Shaping a minibinder against a bacterial VOC domain protein

Our target is a VOC domain-containing protein from bacteria.

Its sequence is: MNLIAHVEIPVSDLERAMRFYASVFGVAFGEVATLHGSRMAHFPFEEGRDGASGALAEGDVYVPTLHGAIIYLNVADLDAVIARALGEGSEILFPKTPLGDGVFIAEIRDSEGNRIALQSACGERP

We start from this 90-residue minibinder: GIKFSEYEEYLEEFGTEAFRLYVYFEDGDEVEISAHRFEKKDGKKYFAVFTYYRTPDGDEYPSFDKYPAEEISKELLLQLAKEFRKRIRQ

Co-folded model of the target and the binder:
């Protein structure tokens, strides 16, 4: 069993963050959930598929930072995601870097001020 | 010598203009360029230019830069590919 079950990305403005993540990553959020006074927008998740569940989380304990745990988001097209992030006012915090076997990583600043890592899918060329 | 192979592709994924160019060298080196247009909030337009140099023995080197959209051309992208390879091989 993989140790990481769920990840929450702290946000200061949930609606702003939902717009950023929808625009940059092409994800569709459902209805905002409320849990113990916090507001959550869950990433699409299918039980039994690879990866952990995750959400954008707004609430007292959710403070965006450049210095916390680094969350790696799977992306099919790293270059396109970076370009869309730049169009949303983001910046590259760690340059596109090979990990081997056609996989690349990079890091961007999201709309909330978090450092978010990106990891390409194991690549097949066009 | 150097052989150039290219194809131009307008990628409408996410509603933006994009180009992809492959440059193949006779020694088996390959440079892939992926250029994606983006617009800053003030309306200025750019291309994010991602360059990926691969050697036949499996080494991979990325590079990234931004250019004002009016500066992008096939000739510029080909020149960037040659210069990046030269810089890495030095």

The target's site centres on a helix running from Asp79 past Leu86, with Pro98 and Phe104 on nearby strands and Arg125 and Pro126 at the chain's end. The binder faces it with a beta sheet. All structures and outcomes here are computed, not measured. Each trial makes a substitution in the current lead and is compared with it.

We begin with F50V, predicted to be a worse binder than the starting design. The binder's Phe50, on strand 4, rests against the target's Asp79 and Ile82. Valine gives no reliable pose, perhaps because it cannot cover that surface.

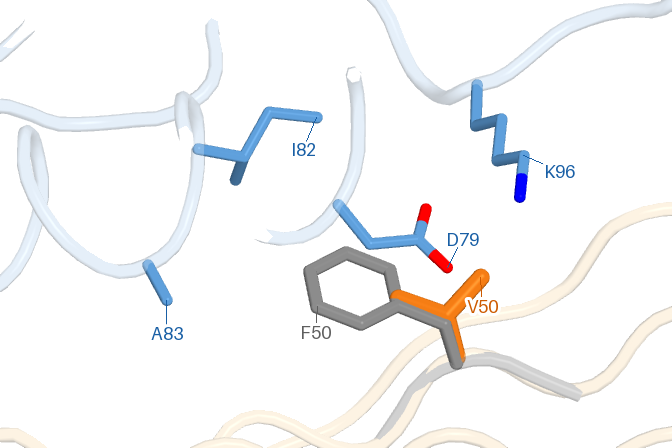
F50V laid onto the earlier pose near target Asp79, Ile82, Ala83 and Lys96, with the old side chain gray, the new one orange and target residues blue. Here and below, any dashes link polar atoms that lie close in one sampled model; the text goes by what most predictions agree on, which may be fewer bonds.

The predicted outcome of Y22W is a large gain in binding. On strand 2, tyrosine touches the target's Arg125 and Pro126, while tryptophan keeps only Pro126, whose ring may suit the broader indole. Elsewhere, binder Glu12 picks up target Ala80 and a salt bridge to Arg84, and binder Phe14 reaches target Gly26. This becomes the current lead.

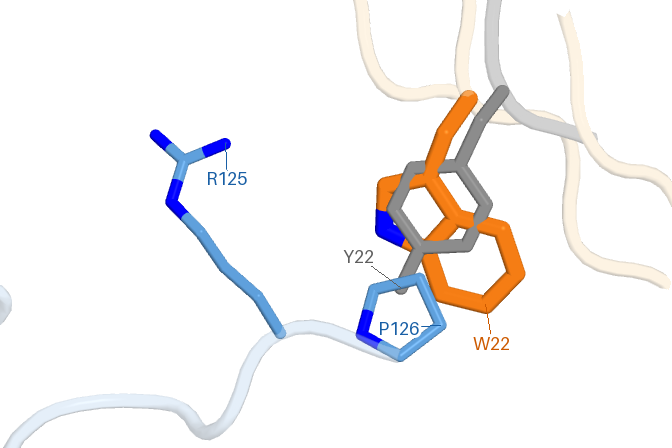
Y22W beside target Arg125 and Pro126.

F19K is expected to weaken the complex greatly. Neither side chain at this strand 2 position steadily touches the target, yet binder Glu12 loses its contacts and binder Ala48 leaves target Ala83. A charge replacing an aromatic ring may disturb the binder's own packing.

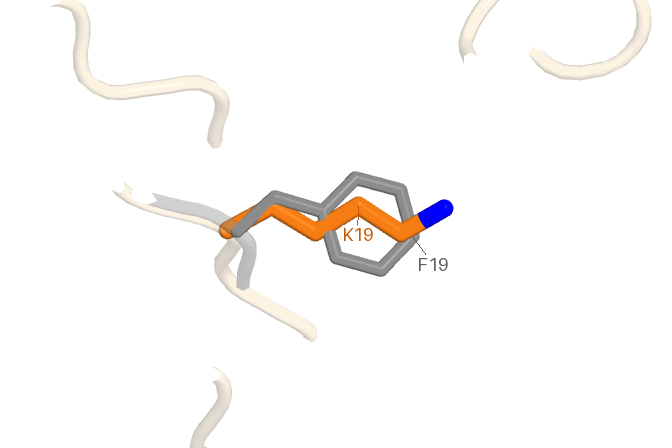
F19K, with no target residue close enough to draw.

E60Q is modelled as a worse binder than the current lead. Glutamate and glutamine both lie against the target's Pro98 from strand 5, but the binder's Glu12 contacts disappear. The charge may matter, though the local contacts don't show why.

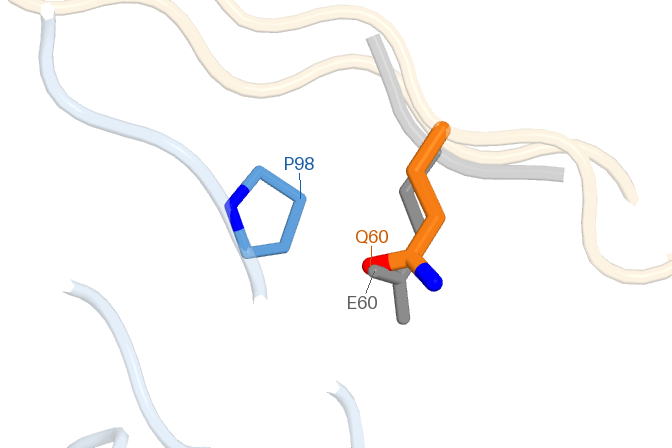
E60Q beside target Pro98.

For R54K, the computed outcome is a large loss of binding. Arg54, on the binder's strand 4, sits near the like-charged target Arg125, while lysine makes no steady contact. Binder Glu12 disengages, and binder Pro62 leaves target Pro98. Arginine may help position the sheet.

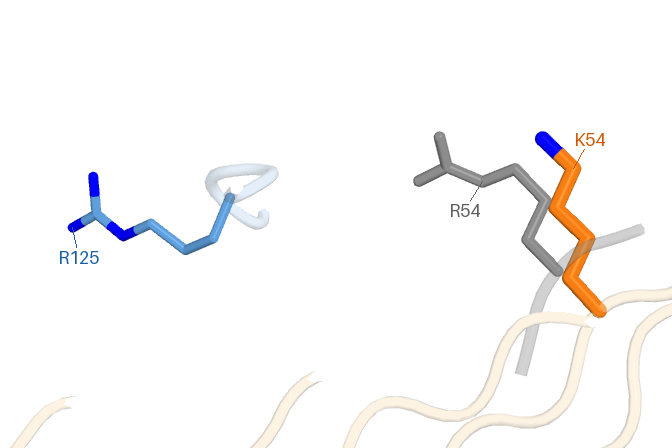
R54K near target Arg125.

H36Y is expected to weaken the complex severely. The binder's His36, on strand 3, nestles against Asp79, Ala80 and Ala83 of the target helix. Tyrosine yields no dependable pose, probably being too long for so close a fit.

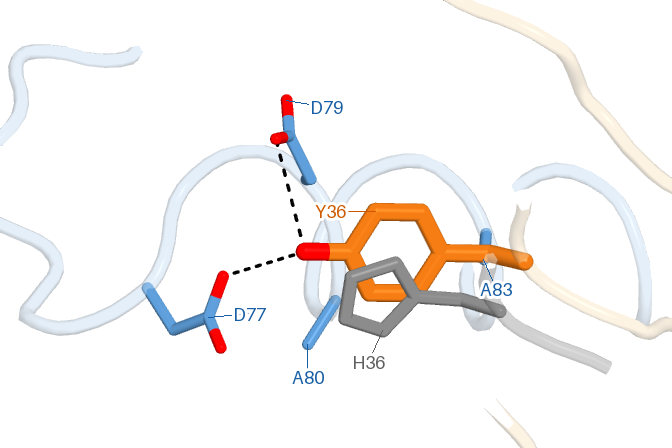
H36Y with target Asp77, Asp79, Ala80 and Ala83.

R54D is predicted to be a far worse binder. Swapping repulsion for attraction sounds helpful, but the short aspartate only grazes target Arg125. The binder's Glu12 contacts go, and its Glu13 nears the like-charged target Asp77. Since lysine also loses, arginine's shape may matter more than charge alone.

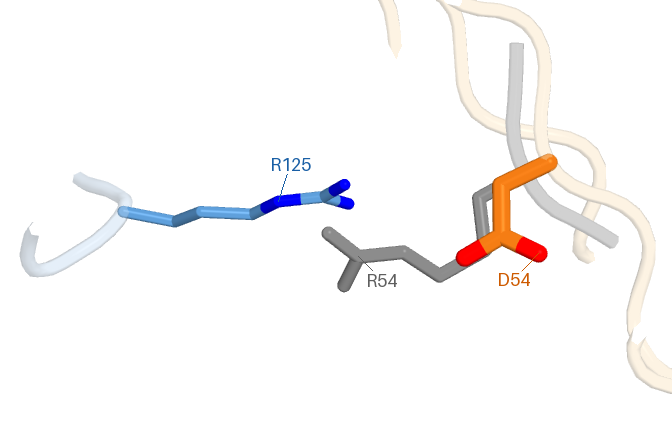
R54D near target Arg125.

The modelled outcome of F50I is a large loss of binding. Where phenylalanine covers target Asp79 and Ile82, isoleucine, like valine, leaves the pose uncertain. A branched hydrophobic group seems a poor stand-in for the flat ring.

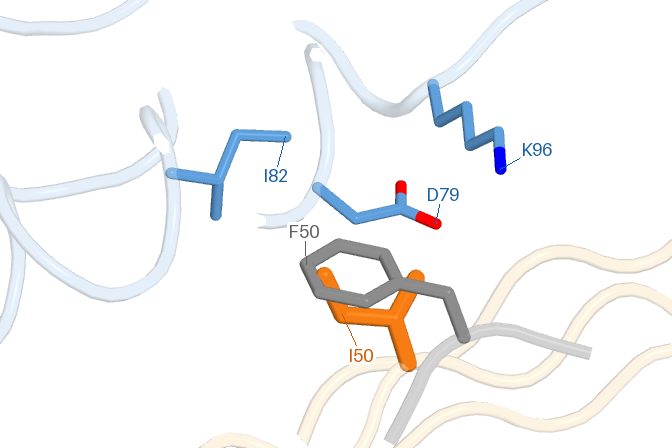
F50I with target Asp79, Ile82 and Lys96.

F14W is expected to weaken the complex sharply. From this binder loop, both rings touch the target's Gly26 and Arg84, so the contacts don't explain the drop. Tryptophan may simply be too bulky.

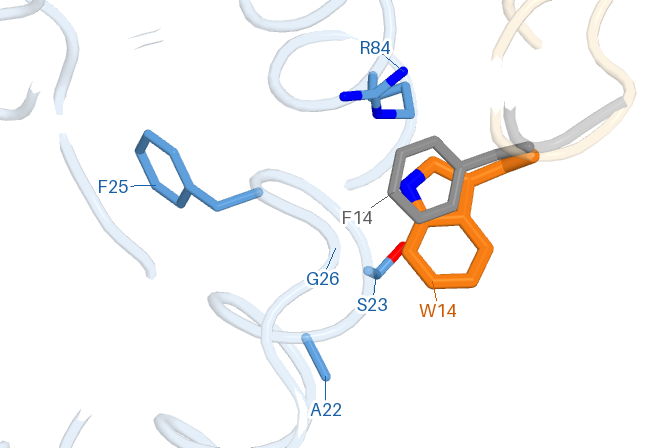
F14W with target Ala22, Ser23, Phe25, Gly26 and Arg84.

E60A comes out as a worse binder in the prediction. Alanine hardly reaches the target's Pro98, which glutamate leans on, and the binder also loses its Glu12 contacts and Phe14's touch on target Gly26. Length may count here, although glutamine suggests it isn't sufficient.

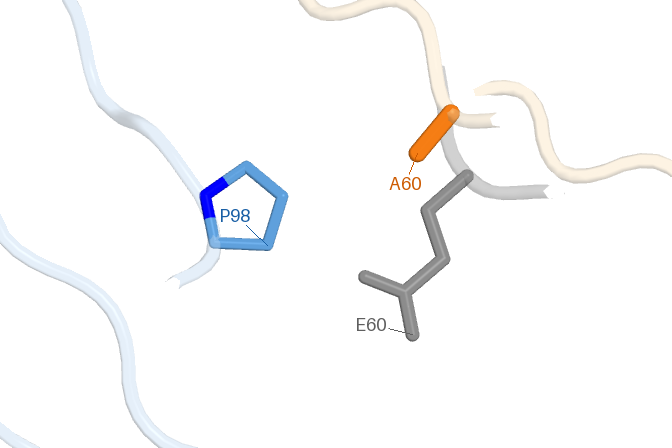
E60A beside target Pro98.

The computed outcome of R20T is a large loss of binding. Arg20, on the binder's strand 2, forms a salt bridge with target Asp77. Threonine has neither the charge nor the reach, and no trustworthy pose emerges.

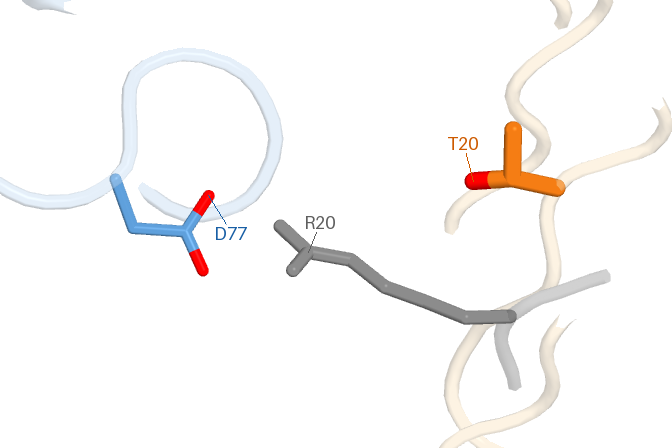
R20T near target Asp77.

Y24W is expected to weaken the complex. In the current lead, this strand 2 tyrosine only brushes target Arg125 and Pro126. Tryptophan settles on Pro126, but binder Glu12 lets go and binder Glu13 approaches target Asp77. The local gain seems to come with an unfavorable shift elsewhere.

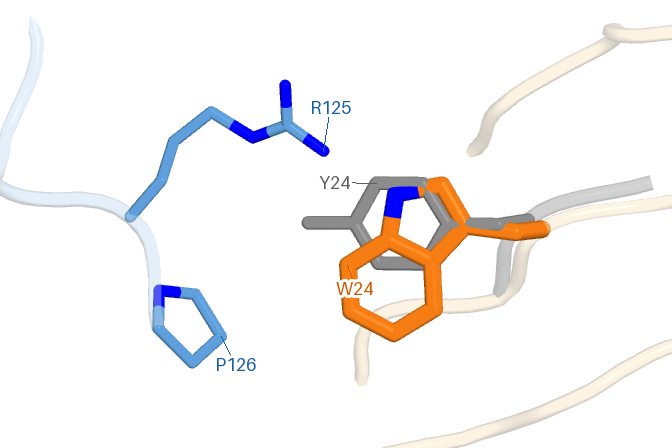
Y24W beside target Arg125 and Pro126.

E60L is modelled as a far worse binder. Leucine might seem a natural partner for the target's Pro98, yet glutamate's contact gives way to an unreliable pose. All the replacements tried here remove the negative charge, which suggests that it contributes.

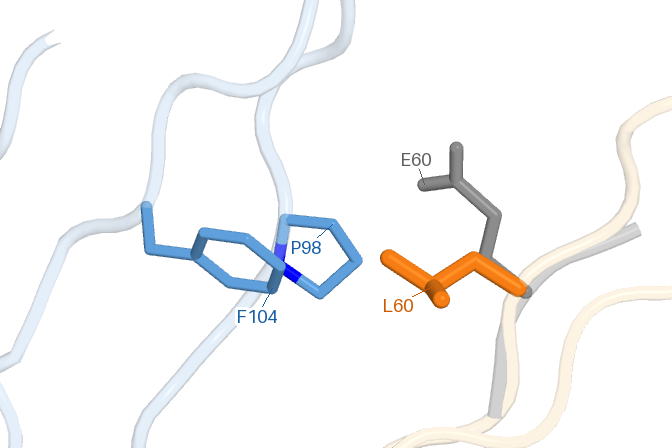
E60L laid onto the earlier pose near target Pro98 and Phe104.

For R20E, the predicted outcome is a large loss of binding. An acid replaces the salt-bridge partner of target Asp77, and the model finds no convincing pose. Together with threonine, this points to a need for positive charge.

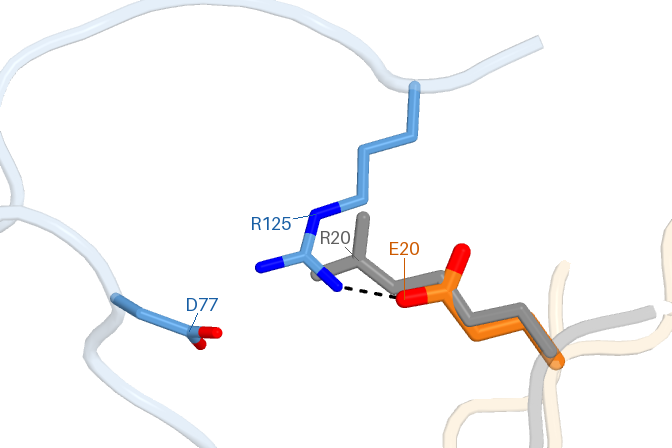
R20E with target Asp77 and Arg125.

P62V is expected to strengthen the complex. On strand 5, proline touches only the target's Pro98, while valine also reaches Lys96 and Phe104, and binder Phe50 gains target Lys96. Valine suits a beta strand and probably fills this largely hydrophobic patch better. The gain comes despite binder Glu12 disengaging and Phe14 leaving target Gly26. We carry P62V forward alongside Y22W.

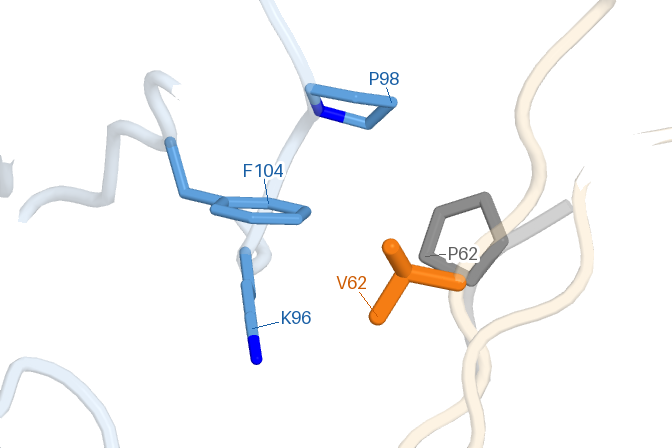
P62V with target Lys96, Pro98 and Phe104.

Y52H is predicted to bind about as well as the current lead. Both rings lie against the target's Phe104 from strand 4, so either seems adequate. The lead keeps its tyrosine.

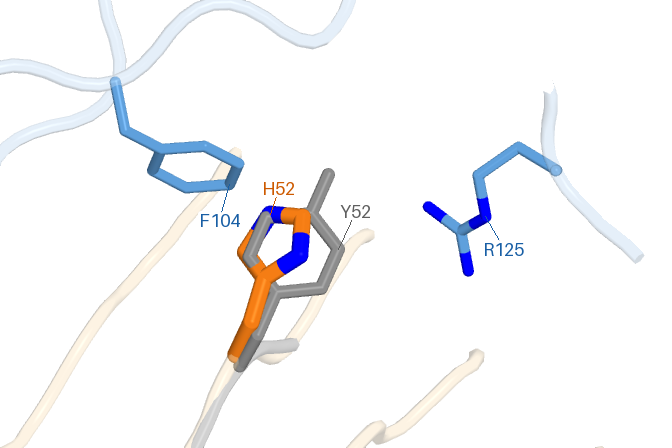
Y52H with target Phe104 and Arg125.

The computed outcome of F14M is a gain in binding. In the current lead, this loop phenylalanine has no steady target contact, whereas methionine reaches the target's Ser23, Gly26 and Arg84. Binder Glu12 regains its contacts, though binder Val62 releases target Lys96. A slim, flexible chain may fit where rigid rings struggle. This becomes the current lead.

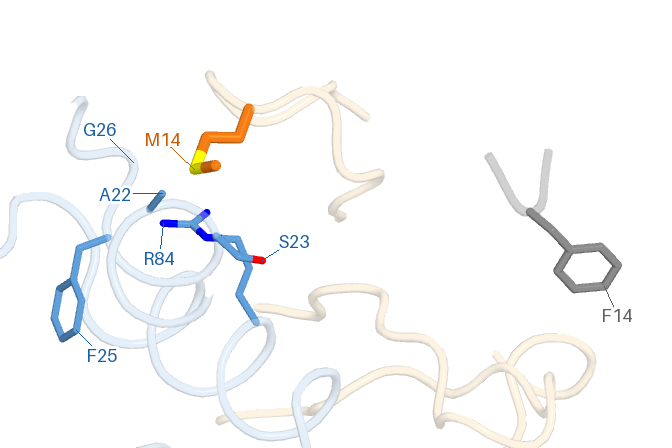
F14M with target Ala22, Ser23, Phe25, Gly26 and Arg84, the old binder laid onto the new pose.

E8K is expected to leave the complex about as strong as before. Neither residue on strand 1 steadily touches the target. Binder Arg20 and Ser34 gain contacts with target Asp79, and binder Tyr10 with target Pro126, while binder Glu12 disengages and Met14 leaves target Ser23. These shifts may cancel, and the substitution isn't kept.

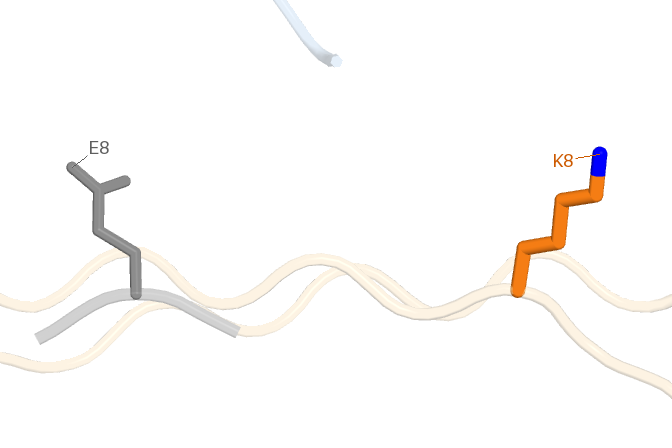
E8K, the old binder laid onto the new pose, with no target residue close enough to draw.

The best design overall is Y22W+P62V+F14M, predicted to bind far better than the start, with a confidently modelled interface.

Its sequence is: GIKFSEYEEYLEEMGTEAFRLWVYFEDGDEVEISAHRFEKKDGKKYFAVFTYYRTPDGDEYVSFDKYPAEEISKELLLQLAKEFRKRIRQ

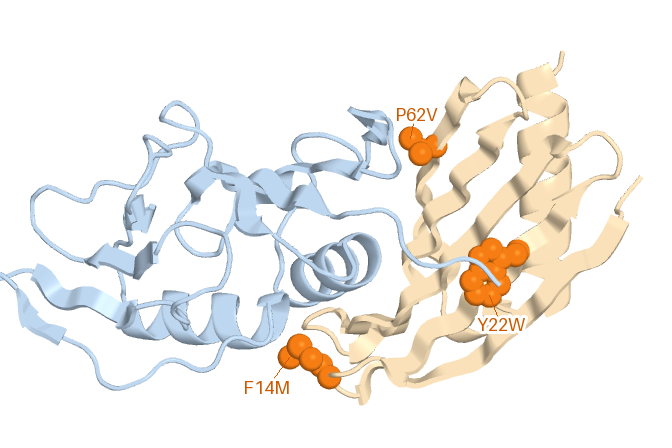
The whole final complex, with the target pale blue, the binder pale orange and the changed side chains as orange spheres.

So what does this target want? Against its helix, the predictions favor the binder's compact His36 and aromatic Phe50, with the untested Phe38 and Phe64 covering target Leu86. They favor tryptophan at binder position 22 for target Pro126, valine at 62 for target Pro98, and flexible methionine at 14 for target Ser23, Gly26 and Arg84. At 52, tyrosine or histidine serves against target Phe104.

Among the binder's charged residues, the predictions favor keeping Arg20, Glu60 and even Arg54, despite its like-charged neighbor. Binder Glu30 and Glu12 pair with target Arg125 and Arg84, although the Glu12 bridge comes and goes and doesn't decide the outcome alone. They argue against tryptophan at binder positions 14 and 24, tyrosine at 36, valine or isoleucine at 50, and lysine at 19, which matters without steadily touching the target.